The nanobody covered a mostly helical face of a bacterial DUF1801 domain-containing protein, along with part of a neighbouring loop. All structures and binding effects described here came from computational prediction, and none was measured.

Target sequence: MGVREEISKIPKLKNIGLALIDYIESLYPGIIFELKTKRWVPSENFVTFTVQHARAQNIVISLRGNPKEFLEFEELPLREGMGYGAYTECTLERANQLPALAMHVRKAYELYSEGSTRDKKHPKITEI

Starting nanobody: EVQLVESGGGLVQAGGSLRLSCVASGIDLGGHVLAWYRQPPGNERDWVATIVEKYTFYADSVKGRFTVSRDNAKNTLYLQMNSLEPEDTATYYCWDVDDNIWGQGTLVTVSS

Structure prediction before any mutation:
């Protein structure tokens, strides 16, 4: 029983959830997800998944990094996760959230990896 | 001035193809998360496709028919739309997620 099988139990999120796992594996080839308590925790712990397929039909995502590190979008509200500001939490419920979530997963990986690529070409968000 | 400009929309028969372009000025799209959304008449804006580096993601309704790509040298995002259906009729928007900037949209009308 793996993370992909559990994500697949939520039909509306299967396509985007499996694609996110593929993307995470591209960031760190050979990454292994293990179920710990109720969380899928990768060997490189910058993102975790709590798959809620019984009733809520959503996936709770925990991201390495304080919420202040992430650009917040209306369609993907962010909240403080565990660890007193060390993690950010959001809930994947709709396909429309995928582009913002993919950006946040990339940012979480960068924050996790001390030698991560700096966002030197990441433009600052400014009012115009 | 920072802006994204979509082009390539128009009227096409069902089964036909179109290629949309989204050209950025004032910003560099390289390394950014980029997406296409569409808004059918009278409906909400729906996600279509996303590209992150070389990895692509597609909504179920377009998978296998649409291809998103980017040309960093031309600072341009593309959407190749094949096997178009009347249900693909919408205004298509590009989104630079990193900068939170949207284009103004290009209209695609697919006739039966």
């Amino acid at each position: 029983m793996g993370v992909r099988e559990e994500i697949s139990k939520i039909p509306k999120l299967k396509n985007i959830g499996l694609a996110l796992i593929d993307y995470i594996e591209s960031l760190y080839p050979g990454i292994i997800f293990e179920l710990k308590t109720k969380r899928w925790v990768p060997s490189e712990n910058f993102v975790t998944f709590t798959v809620q397929h019984a009733r809520a039909q959503n996936i709770v995502i925990s991201l390495r990094g304080n919420p202040k590190e992430f650009l917040e979008f209306e369609e993907l509200p962010l909240r403080e996760g565990m660890g007193y500001g060390a993690y950010t939490e959001c809930t994947l419920e709709r396909a429309n959230q995928l582009p913002a979530l993919a950006m946040h997963v990339r940012k979480a990986y960068e924050l996790y990896s001390e030698g991560s690529t700096r966002d030197k070409k990441h433009p600052k968000i400014t009012e115009i | 001035e920072v802006q994204l400009v979509e082009s390539g929309g128009g009227l096409v028969q069902a089964g036909g193809s179109l290629r949309l372009s989204c050209v950025a000025s004032g910003i560099d799209l390289g390394g950014h998360v980029l997406a296409w959304y569409r808004q059918p008449p009278g409906n909400e804006r729906d996600w279509v496709a996303t590209i992150v580096e070389k990895y692509t993601f597609y909504a179920d309704s377009v998978k296998g028919r649409f291809t998103v790509s980017r040309d960093n040298a031309k600072n341009t995002l593309y959407l190749q739309m094949n096997s178009l259906e009347p249900e693909d009729t919408a205004t298509y928007y590009c989104w630079d997620v990193d900068d939170n900037i949207w284009g103004q949209g290009t209209l695609v009308t697919v006739s039966s």

Numbering runs sequentially along each chain rather than following an antibody scheme. At the start, the binder's CDR2 lay against target A19, Y23 and S26, its CDR3 met target F73, P99, M103 and R106, and framework W47 rested on target I16, A95, N96, L98 and P99. Each candidate was compared with the parent sequence, meaning the best design up to that point.

The first candidate, L29I in CDR1, left predicted affinity about the same and was not kept. Neither leucine nor its isomer made steady contact with the target.

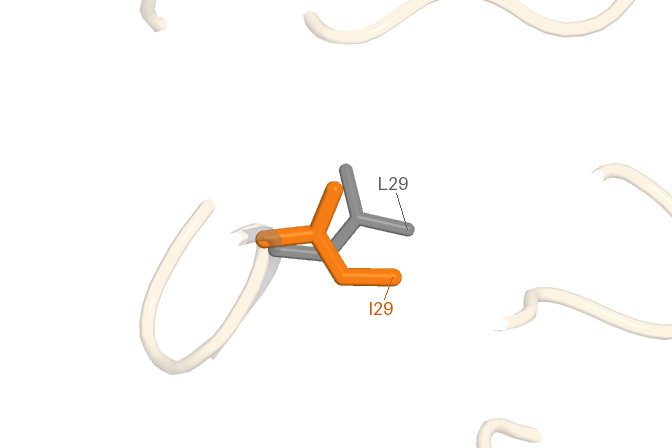
L29I, with no target residue near enough to draw; close-ups show old side chains in gray, new ones in orange and target residues in blue. Only one of the repeated predictions is pictured each time, with dashes for its possible hydrogen bonds; the text goes by what most predictions agree on, which may be fewer bonds.

With V33E in CDR1 and nearby A35W, the modelled interface deteriorated sharply. Both original residues had touched target P99, and V33 also met M103. The candidate had no reliable placement on the target. A charge or a bulky ring may have been hard to fit against this nonpolar patch, but the swaps were not separated.

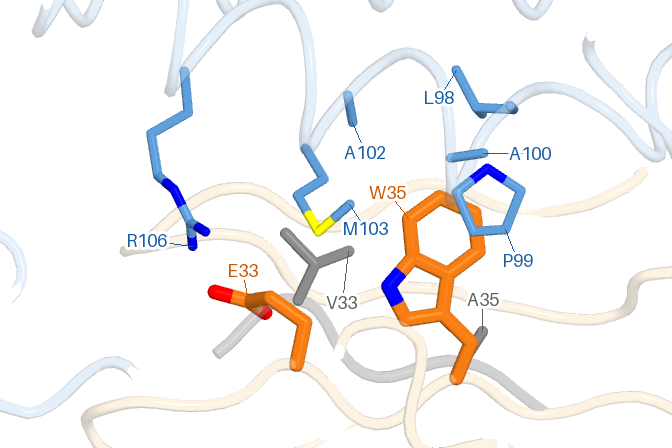
V33E and A35W laid onto the parent's pose, near target P99, M103 and R106.

H32Q in CDR1 made no real difference to the modelled interaction. Glutamine, like histidine, only grazed target R106, and binder V33 lost contact with target P99.

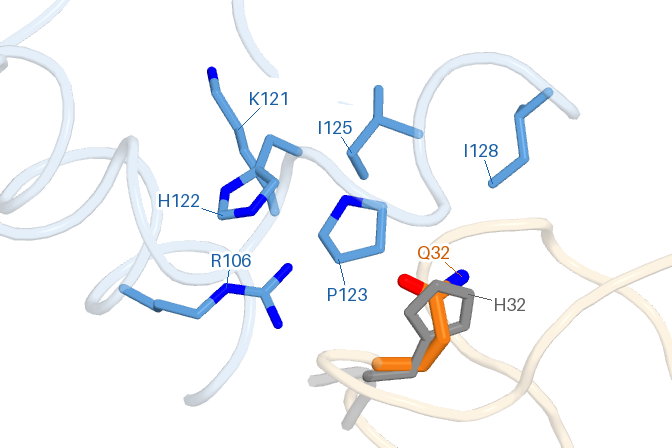
H32Q near target R106, H122 and P123.

Predicted affinity also held level with W95I in CDR3. The tryptophan had lain against target F73 and P99, whereas isoleucine made no lasting contact, so the large ring appeared dispensable.

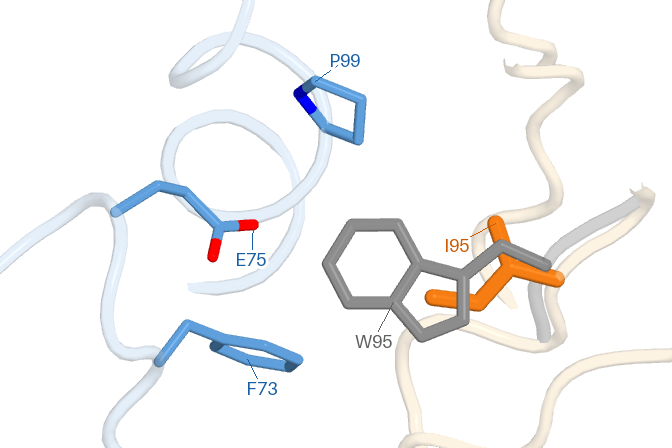
W95I near target F73, E75 and P99.

The CDR2 pair T50R and Y55F was expected to hurt badly. T50 had sat against target P99 and Y55 against target Y23 and S26, but the candidate could not be placed with confidence. A long, charged arginine beside the proline seemed the likelier problem, although it was not tried alone.

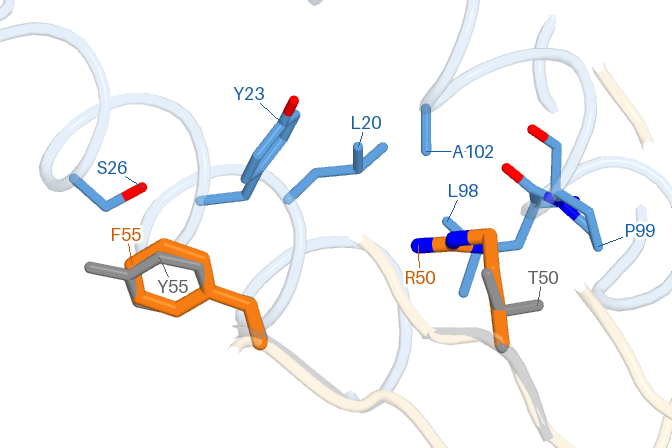
T50R and Y55F laid onto the parent's pose, near target Y23, S26 and P99.

Combining F57Y in CDR2 with V97F in CDR3 made the modelled interaction much weaker. F57 had covered target A19, Y23 and L98, while V97 met target F73, P99 and M103. No dependable pose emerged, leaving it open whether the added hydroxyl, the added ring or both were responsible.

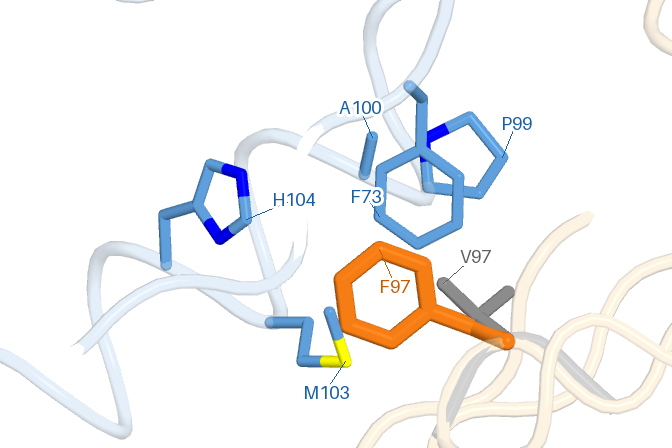
V97F laid onto the parent's pose, near target F73, P99 and M103.

D28S in CDR1 with D98Y in CDR3 had no clear effect on predicted affinity. Position 28 stayed off the target. Tyrosine kept the aspartate's contact with target M103 but gave up its salt bridge to R106. Binder E53 paired with that arginine instead, possibly compensating.

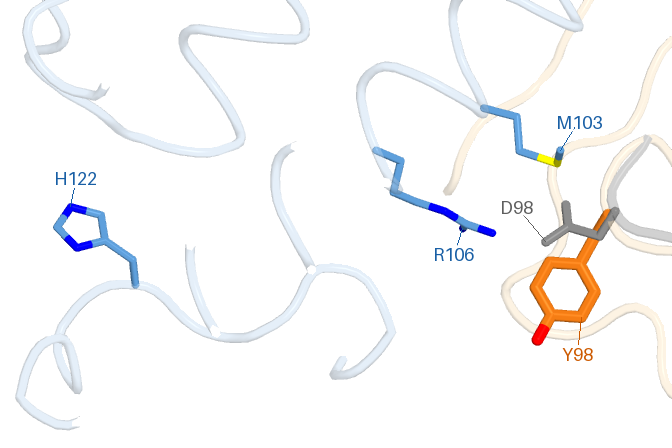
D98Y near target M103, R106 and H122.

The modelled interface was about as good with H32V in CDR1 and Y58S in CDR2. Position 32 still just brushed target R106. Position 58 bonded to target N15 through its backbone, which serine could do as well as tyrosine.

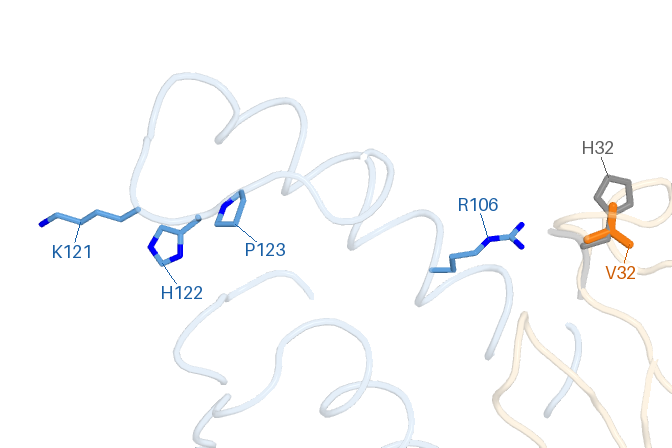
H32V near target R106, K121 and H122.

V97M in CDR3 made the modelled interaction stronger, and this candidate replaced the starting design as the parent sequence. Methionine kept valine's contacts with target F73, P99 and M103 and also reached A100. Its longer, flexible side chain probably filled this nonpolar patch more fully. Elsewhere, binder F57 gained target A102, while binder V33 and A35 lost target P99 and binder Y37 lost its hydrogen bond to the target N96 backbone.

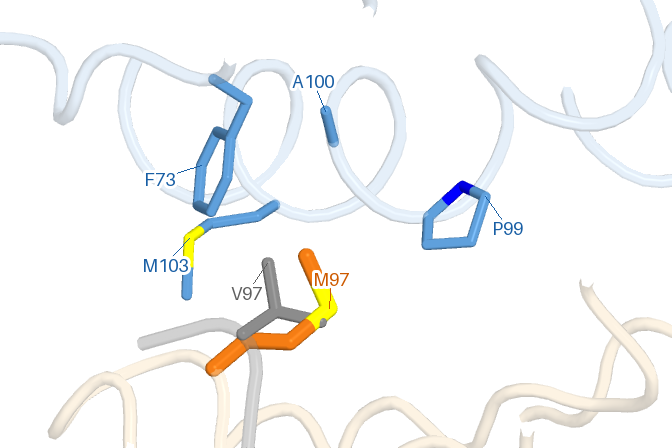
V97M among target F73, P99, A100 and M103.

On that parent, T50D and Y55R in CDR2 gave far lower predicted affinity. The original residues had contacted target P99 and target D22, Y23 and S26, respectively. The binder now adopted a different pose, with D50 paired to target R64 and R55 to target E44 and D119. These salt bridges evidently did not make up for leaving the original arrangement.

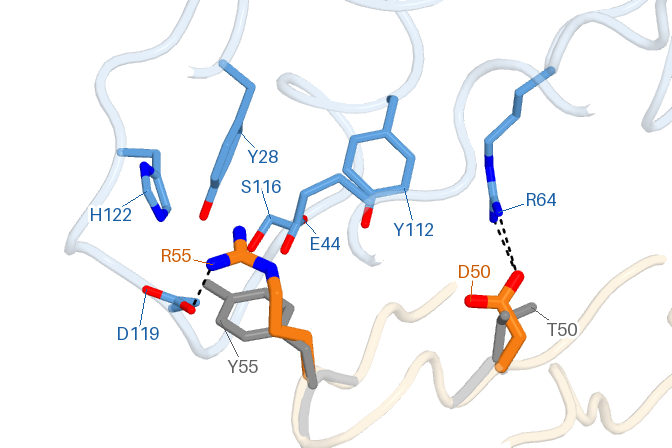
T50D and Y55R near target E44, R64 and D119, with the old binder laid onto the new pose.

T50W alone caused the modelled interface to deteriorate severely. The threonine had rested on target P99, and with tryptophan no convincing pose remained. There was probably too little room for a large side chain, which would also fit the earlier result with arginine.

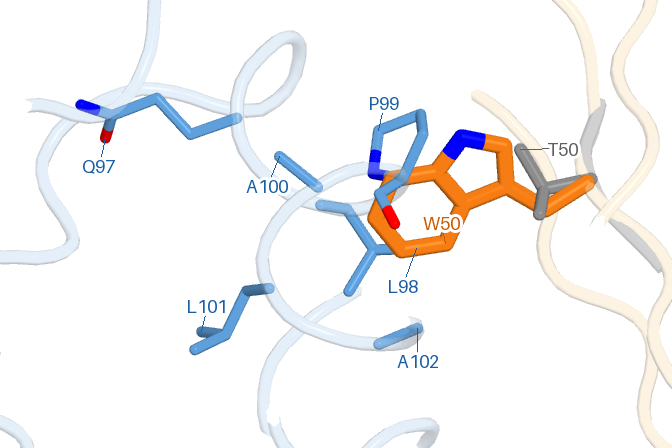
T50W laid onto the parent's pose, near target L98, P99 and A102.

V52L in CDR2 was expected to hurt, though less drastically. Leucine retained valine's contact with target Y23 and added A102, so the contacts did not explain the decline.

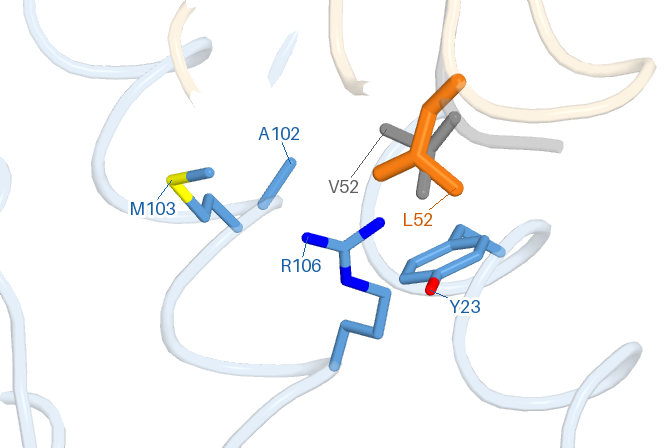
V52L near target Y23, A102 and R106.

Predicted affinity was higher with V33T in CDR1 and Y55F in CDR2, and both swaps joined V97M in the parent sequence. T33 still met target M103, and F55 still lay along target D22, Y23 and S26. The gains appeared elsewhere: binder Y37 touched target P99, the binder W47 backbone bonded to target N96, and binder E53 formed a salt bridge with target R106. Neither swap could be credited alone, but the result added to the suspicion that T50R had caused the earlier trouble when paired with Y55F.

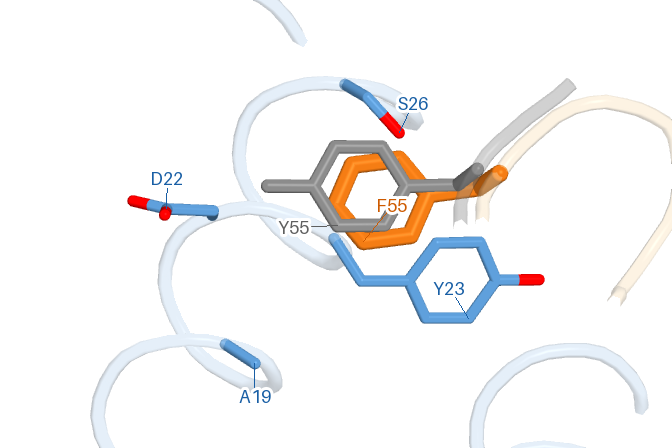
Y55F beside target A19, D22, Y23 and S26.

E53M with F57E, both in CDR2, made the modelled interaction far weaker. Methionine could not keep the salt bridge to target R106. F57 had spanned target A19, L20, Y23, L98 and A102, of which glutamate retained only A19 and L98, while hydrogen-bonding to target N15. The pose shifted, and binder F55 came away from target D22 and S26.

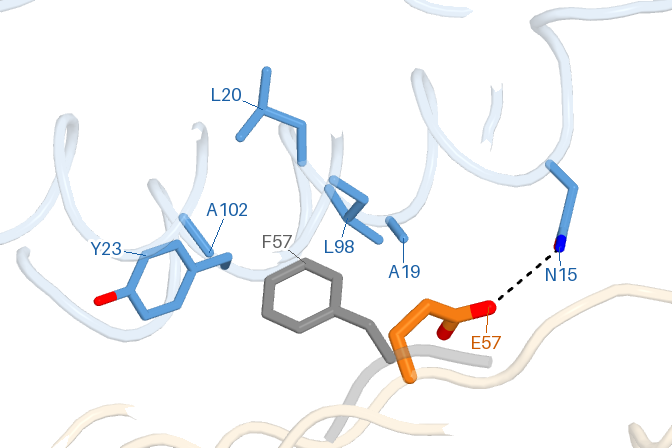
F57E near target N15, A19, Y23 and L98.

F55L in CDR2 lowered predicted affinity. Leucine held on to target Y23 but missed D22 and S26, suggesting that a broad ring covered this stretch of helix better. Binder E53 also lost target R106 and binder F57 lost target L20 and A102, though binder T33 gained a hydrogen bond to target R106.

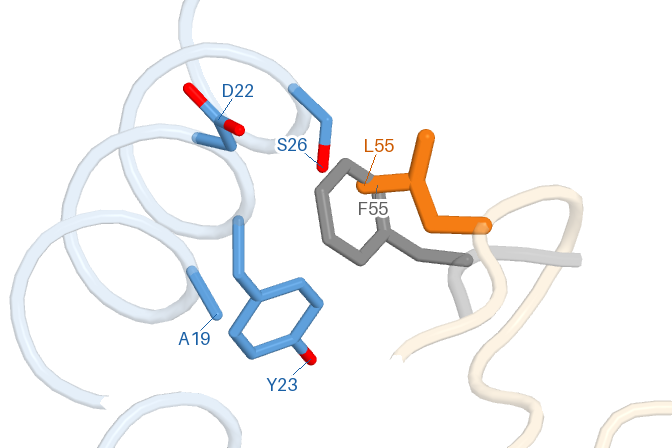
F55L beside target D22, Y23 and S26.

D98P in CDR3 was expected neither to help nor to hurt, and was not adopted. In this parent the aspartate had no salt bridge to lose, and proline preserved its contact with target M103.

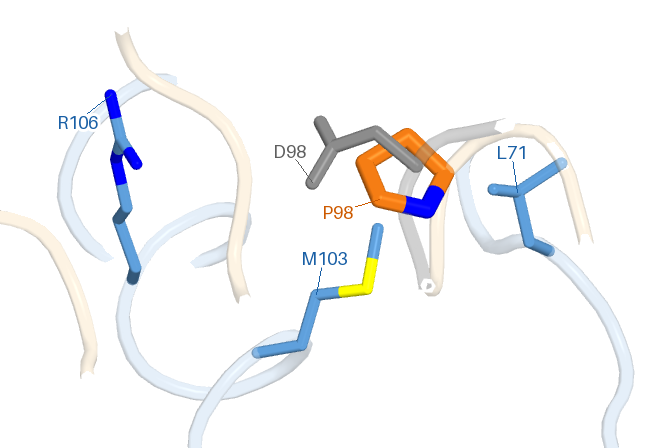
D98P near target L71, M103 and R106.

With F57E on its own, predicted affinity was much lower. The ring had bridged target A19, L20, Y23, L98 and A102, and the glutamate version found no reliable pose. This swap was therefore damaging even without E53M, probably because it put a charge in a hydrophobic groove.

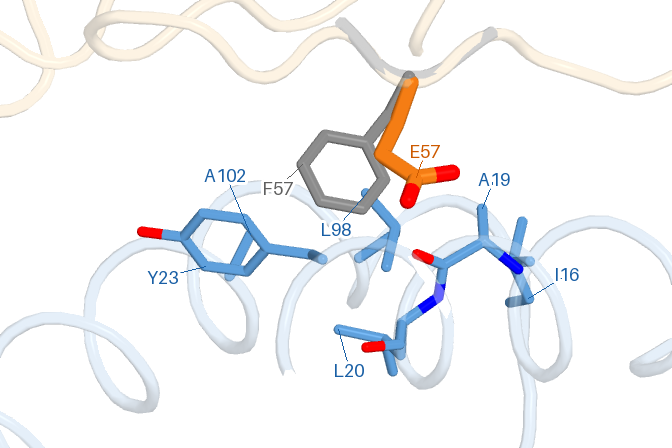
F57E laid onto the parent's pose, among target A19, L20, Y23, L98 and A102.

The best design overall carried V33T, Y55F and V97M. Its interface was confidently modelled, and its predicted affinity was higher than that of the start.

Final nanobody: EVQLVESGGGLVQAGGSLRLSCVASGIDLGGHTLAWYRQPPGNERDWVATIVEKFTFYADSVKGRFTVSRDNAKNTLYLQMNSLEPEDTATYYCWDMDDNIWGQGTLVTVSS

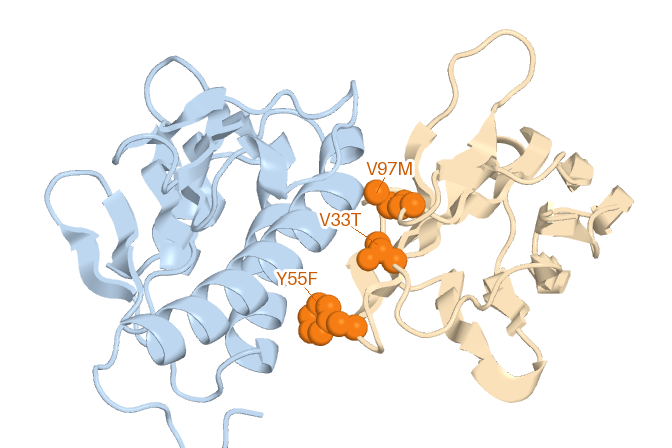
The final complex, with the target in pale blue, the binder in pale orange and side chains that differ from the start as orange spheres.

On this target, the predictions favored nonpolar coverage with closely matched side-chain sizes. They preferred phenylalanine at binder 57 between target Y23 and L98, an aromatic ring at binder 55 along target D22, Y23 and S26, and methionine at binder 97 against target F73, P99, A100 and M103. Compact residues suited binder 33, 50 and 52, where the best design had threonine, threonine and valine. Binder W47 supplied broad framework contact, binder D60 and K63 bonded to target N15, and binder E53 paired with target R106, although none of these was varied alone.

Binder positions 28, 29, 32, 58, 95 and 98 accepted the swaps tried without predicted gain. The predictions argued against glutamate at 57, bulk at 50 and leucine at 52 or 55. Charged residues at 33, 50 or 55 and rings at 35 or 97 also fared badly in the models, but only in paired swaps, so their individual effects remained uncertain.